# Substitutions in a nanobody against archaeal elongation factor 1-beta

Target, elongation factor 1-beta: MGEFVALIDVVPEDIDVDFEDFVSKLKNVLPDNVVIEHYEIKPVAFGLKKARVRVRYPEEWGGTDRVEELLGQVEGIQGIEGIAFSKA

Starting nanobody, numbered sequentially: ELQLVESGGGLVQAGGSLTVSCAASGFTGRIIIIGWSRQAPGKERELVAMIRNMVLLKYADTVEGRFTISRDNAKNTLYLQMNSLKPEDTAMYYCVAASTRDTGGGRRFLVYWGQGTQVTVSG

In silico complex, binder last:
Amino acid sequence: MGEFVALIDVVPEDIDVDFEDFVSKLKNVLPDNVVIEHYEIKPVAFGLKKARVRVRYPEEWGGTDRVEELLGQVEGIQGIEGIAFSKA
Amino acid sequence: ELQLVESGGGLVQAGGSLTVSCAASGFTGRIIIIGWSRQAPGKERELVAMIRNMVLLKYADTVEGRFTISRDNAKNTLYLQMNSLKPEDTAMYYCVAASTRDTGGGRRFLVYWGQGTQVTVSG
Repeated sequence: MGEFVALIDVVPEDIDVDFEDFVSKLKNVLPDNVVIEHYEIKPVAFGLKKARVRVRYPEEWGGTDRVEELLGQVEGIQGIEGIAFSKA
Repeated sequence: ELQLVESGGGLVQAGGSLTVSCAASGFTGRIIIIGWSRQAPGKERELVAMIRNMVLLKYADTVEGRFTISRDNAKNTLYLQMNSLKPEDTAMYYCVAASTRDTGGGRRFLVYWGQGTQVTVSG
């Protein structure tokens, strides 16, 4: 059984966010078999920015819903959206 | 889906005043931020003014003291009163709103843009 890689956008509630710290908190809620490999900071609106994270996870999970649920445990998030996923 | 329609743009002389309006319709959830963004030719969009959580007002430094954001809840209309206009204020002015929407997979942060209304400041 292989792995999927997904792009997931995570929008924090605050405008002035330390994204190194924010992504560290995202990593802390993930089990060992779900790995954030990379992230980019993207503008959104109203001075808000988001982290576009690249996440590797078990293929049997299917789409990104389970990963999104886990990431949603982090406080201070106002939006989470799976953008794409594919077999790694 | 939330629709935003701007009006009231036009040509105005430097030092003049102008009010632009944004009519909102087609409710699609809870609006958590609404405001105005502008884009001058050859430049990136920039936030001008916003109302967050229906009560917190914020302005760009470049317009503070000259522009006033307000809204009329009965008419579901957002306004931007622009005073002491400068040529540098020339831009397309967009109404922009953000809402959240819970889905089966989580919370979505949705951003809606109007078509824009042109403001041109001459002299």

All structures and binding outcomes here are computed predictions, not laboratory measurements.

## 1. R108T

The binder's R108, in CDR3, packs against target E81 and forms a salt bridge with it. Is the R108T variant predicted to bind more strongly?

No, it appears to bind more weakly than the starting design. It has no reliable modelled pose, but a short, beta-branched threonine may fit poorly against E81.

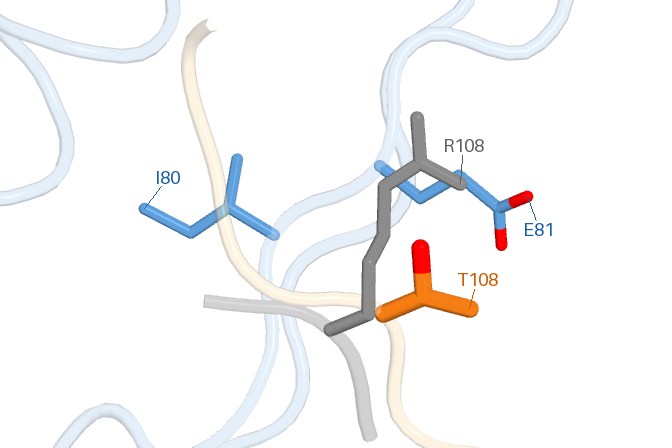
R108T beside target I80 and E81, with the old side chain gray, the new one orange and target residues blue. These views use one predicted model apiece and draw its polar contacts as dashes; the text goes by what most predictions agree on, which may be fewer bonds.

## 2. R52F

In CDR2, R52 hydrogen-bonds to the backbone of target E13. Does R52F help or hurt?

It hurts predicted binding badly, and the binder's placement becomes uncertain. Phenylalanine offers neither a hydrogen-bond donor nor a positive charge, which probably suits this acidic loop poorly.

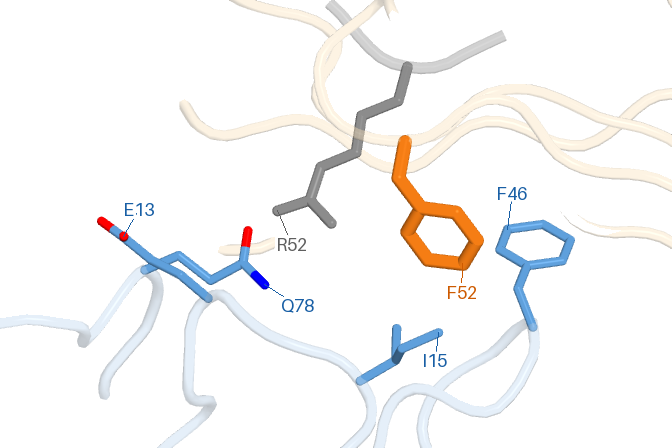
R52F with target E13, I15, F46 and Q78.

## 3. I33R

I33, in CDR1, rests against target F46. Does binding survive I33R intact?

Yes, and it is predicted to improve, making this the best design so far. R33 packs against target F46 and L48 and hydrogen-bonds to the E13 backbone. Meanwhile, binder R52 loses its bond to that backbone, and binder R107 stops packing against target Q78. Arginine likely works because its long stem packs while its tip reaches a polar partner.

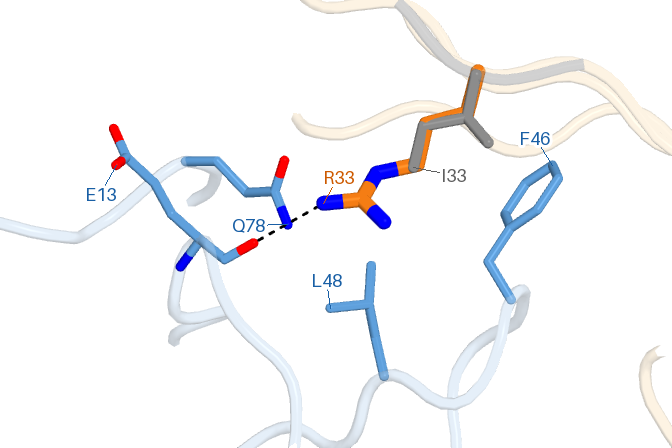
I33R with target E13, F46, L48 and Q78.

## 4. R33G

The binder now carries R33, touching target E13, F46 and L48. Does R33G raise, lower or preserve binding?

It lowers predicted binding sharply. No dependable pose emerges, presumably because glycine has no side chain to supply either the packing or the hydrogen bond.

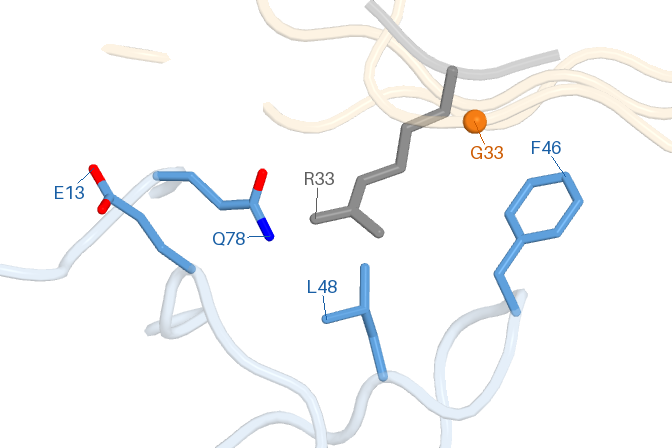
R33G with target E13, F46, L48 and Q78.

## 5. R33L

R33L puts a hydrophobic side chain where the binder's arginine meets target E13, F46 and L48. Is this variant predicted to bind more strongly?

No, it appears weaker than the best design so far. Leucine keeps only the F46 contact, suggesting that the reach to E13 and L48 matters.

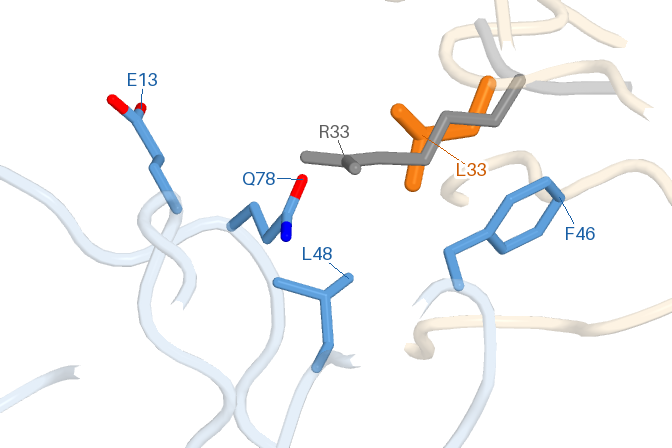
R33L with target E13, F46, L48 and Q78.

## 6. F109S

The ring of F109, in CDR3, sits against target V11, V44, L48 and Q78. Does F109S help or hurt?

It hurts greatly in the prediction, leaving no trustworthy pose. A small, polar serine probably cannot cover this largely hydrophobic patch on the target's strands.

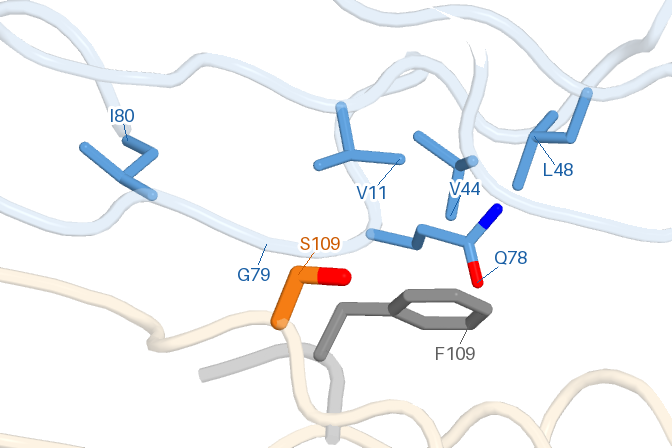
F109S with target V11, V44, L48, Q78, G79 and I80.

## 7. R33N

R33N swaps the arginine that contacts target E13, F46 and L48 for a shorter, neutral amide. Does binding survive intact?

No, it is predicted to weaken. N33 touches only F46, and although binder R52 regains its bond to the E13 backbone, that does not compensate. Polarity without length seems insufficient.

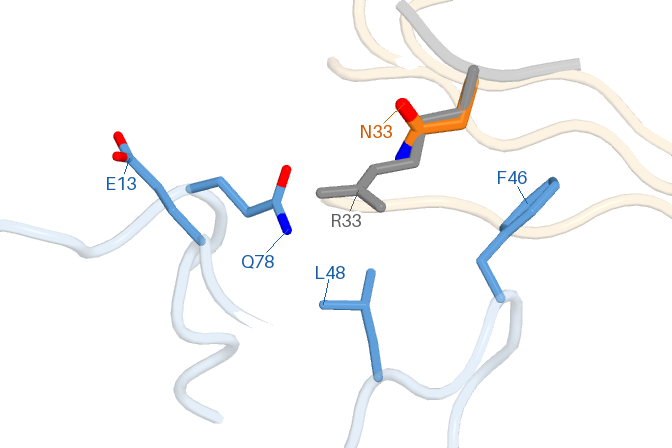
R33N with target E13, F46, L48 and Q78.

## 8. R108K

Binder R108 has both packing and a salt bridge with target E81. Does R108K raise, lower or preserve binding?

It roughly preserves predicted binding, and the best design so far keeps R108. Lysine lies against E81 without the salt bridge, which suggests that packing matters more here than charge pairing.

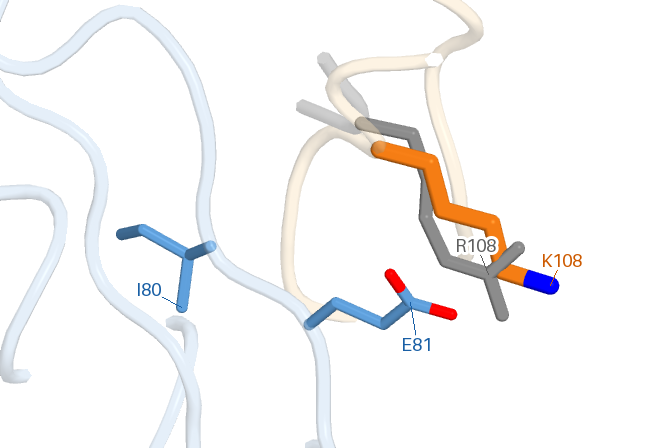
R108K with target I80 and E81.

## 9. G35T

G35, in CDR1, only grazes target F46. Is the G35T variant predicted to bind more strongly?

No, it appears to bind far more weakly and cannot be placed reliably. Glycine may leave room for the F46 ring that threonine would take up.

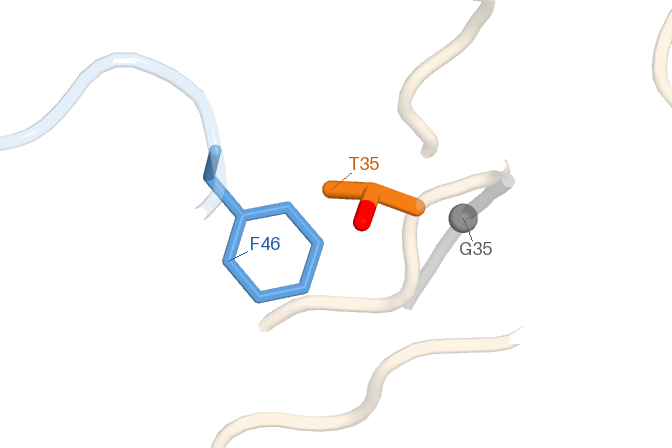
G35T laid onto the earlier design's pose, with target F46.

## 10. A98L

The methyl group of A98, in CDR3, touches target F46. Does A98L help or hurt?

It hurts modelled binding severely. The new contacts are uncertain, but leucine probably overfills the space around F46, even though it is hydrophobic.

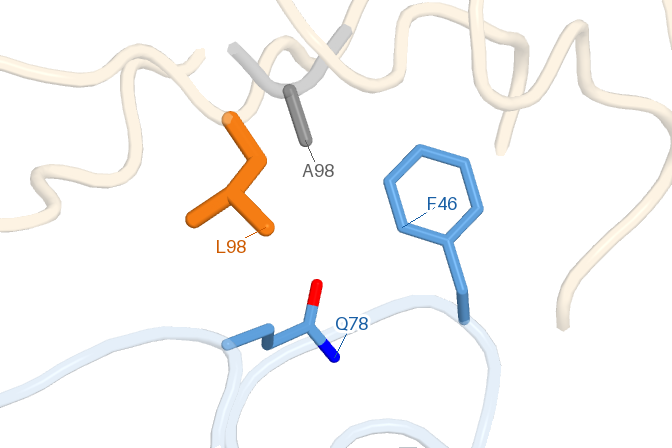
A98L with target F46 and Q78.

## 11. G35D

G35D adds a carboxylate where the binder's glycine lightly brushes target F46. Does binding survive intact?

No, it is predicted to weaken drastically, with no convincing pose. As with threonine, crowding is plausible, and burying a charge beside the ring could add to the cost.

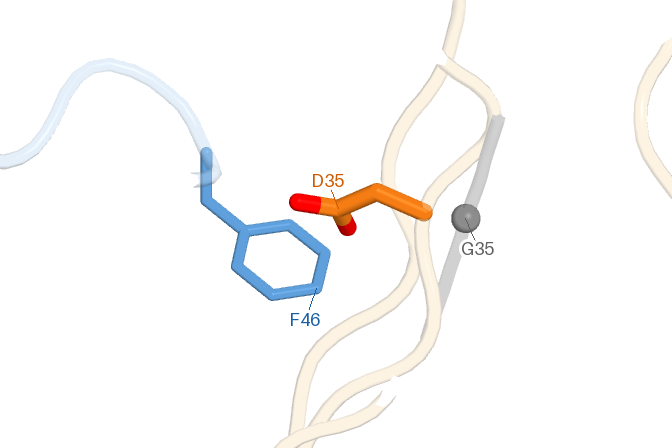
G35D laid onto the earlier design's pose, with target F46.

## 12. R33V

Binder R33 spans target F46, L48 and the E13 backbone. Does R33V raise, lower or preserve binding?

It lowers predicted binding steeply, and the complex is left ill-defined. Valine is probably too short to reproduce arginine's packing, and its side chain cannot hydrogen-bond.

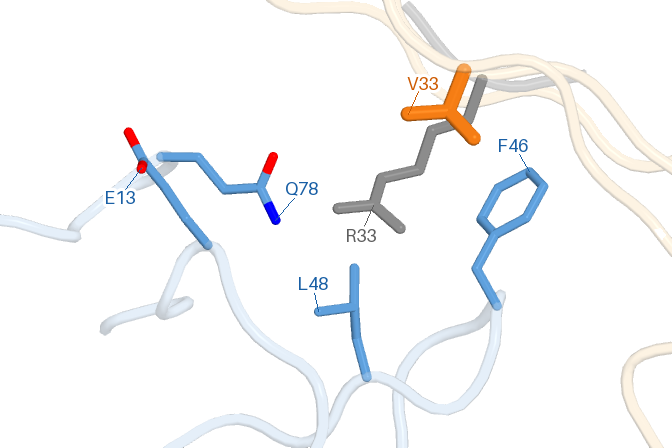
R33V with target E13, F46, L48 and Q78.

## 13. R107Y

In CDR3, R107 hydrogen-bonds to the backbone of target I77, while its own backbone pairs with that of target I80. Is the R107Y variant predicted to bind more strongly?

No, it appears to bind more weakly. Y107 keeps the I80 pairing but loses the I77 bond, the likely source of the decline.

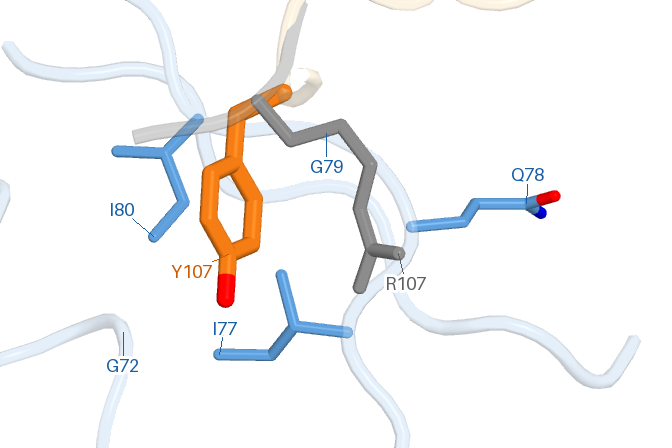
R107Y with target G72, I77, Q78, G79 and I80.

## 14. R108L

R108L replaces the arginine that packs and forms a salt bridge with target E81 by an uncharged side chain. Does it help or hurt?

It helps predicted binding and joins I33R in the best design so far. L108 still packs against E81, and two hydrogen bonds appear elsewhere: binder R33 to target Q78, and the binder's G106 backbone to target E68. Leucine may keep the useful packing while letting CDR3 settle more favorably.

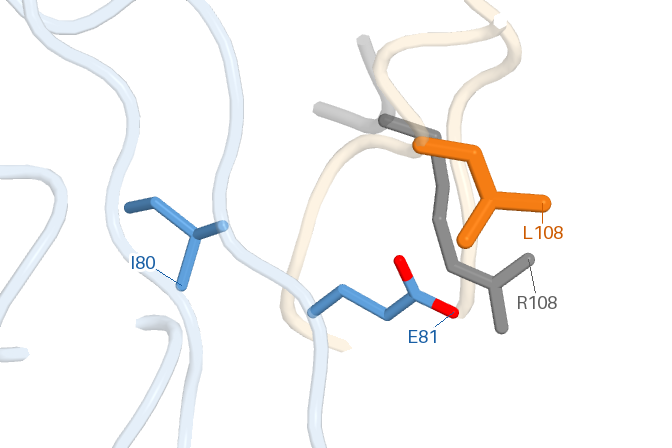
R108L with target I80 and E81.

## 15. G105S

G105, in CDR3, shares a backbone-to-backbone hydrogen bond with E69 in a target helix. Does binding survive G105S intact?

Yes, predicted binding is about the same, and the substitution is not carried forward. S105 hydrogen-bonds to target D65 and E68 and packs against D65 and E69, but binder G106 loses its bond to E68. The gains and losses may cancel.

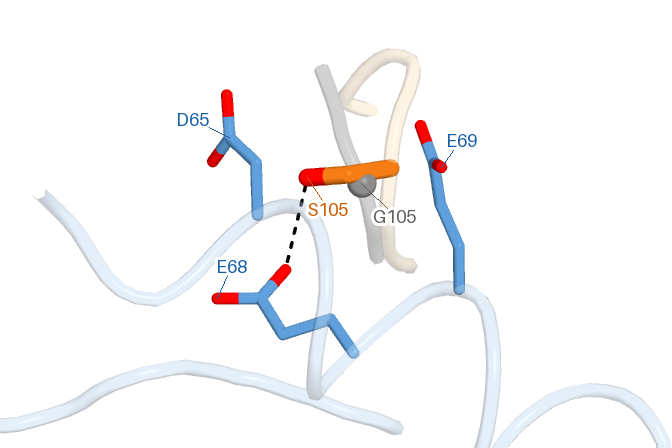
G105S with target D65, E68 and E69.

## 16. I32E

I32, in CDR1, makes only glancing contact with target Q78. Does I32E raise, lower or preserve binding?

It raises predicted binding and is kept. E32 hydrogen-bonds to Q78, whose amide is a natural partner for a carboxylate. This seems to outweigh the lost contact between binder F109 and target V11.

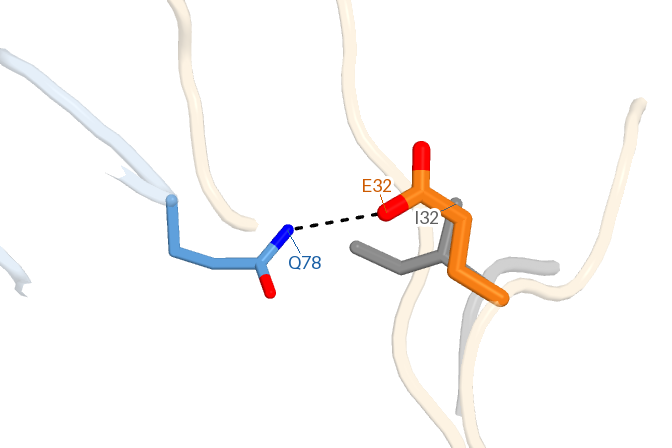
I32E with target Q78.

## What the target wants from a binder

The best design overall, I32E+I33R+R108L, is predicted to bind far better than the start: ELQLVESGGGLVQAGGSLTVSCAASGFTGRIERIGWSRQAPGKERELVAMIRNMVLLKYADTVEGRFTISRDNAKNTLYLQMNSLKPEDTAMYYCVAASTRDTGGGRLFLVYWGQGTQVTVSG

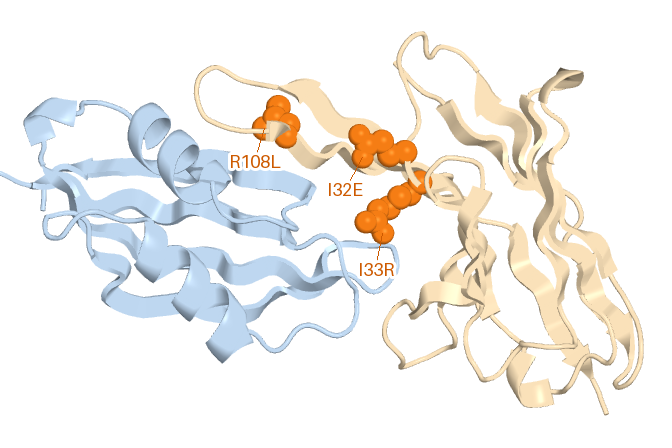
The final complex, with the target pale blue, the binder pale orange and the side chains changed by I32E+I33R+R108L as orange spheres.

The predictions favor a snug pocket around target F46, lined by binder R33, L47, M50, V96 and A98. Binder positions 35 and 98 do best small, as glycine and alanine. Nearby, a large hydrophobic side chain such as the binder's F109 covers target V44 and L48.

They also favor polar side chains with reach: binder R33 and R52 toward target E13, R107 toward the target's I77 backbone, and E32 toward target Q78. At binder position 108, leucine does best against target E81, with no salt bridge needed. The CDR3 backbone bonds to target E68, E69 and I80, and binder position 105 tolerates glycine or serine.

In the binder, the predictions disfavor added bulk at 35 or 98, shorter residues at 33, aromatic replacements for R52 or R107, threonine at 108 and serine at 109.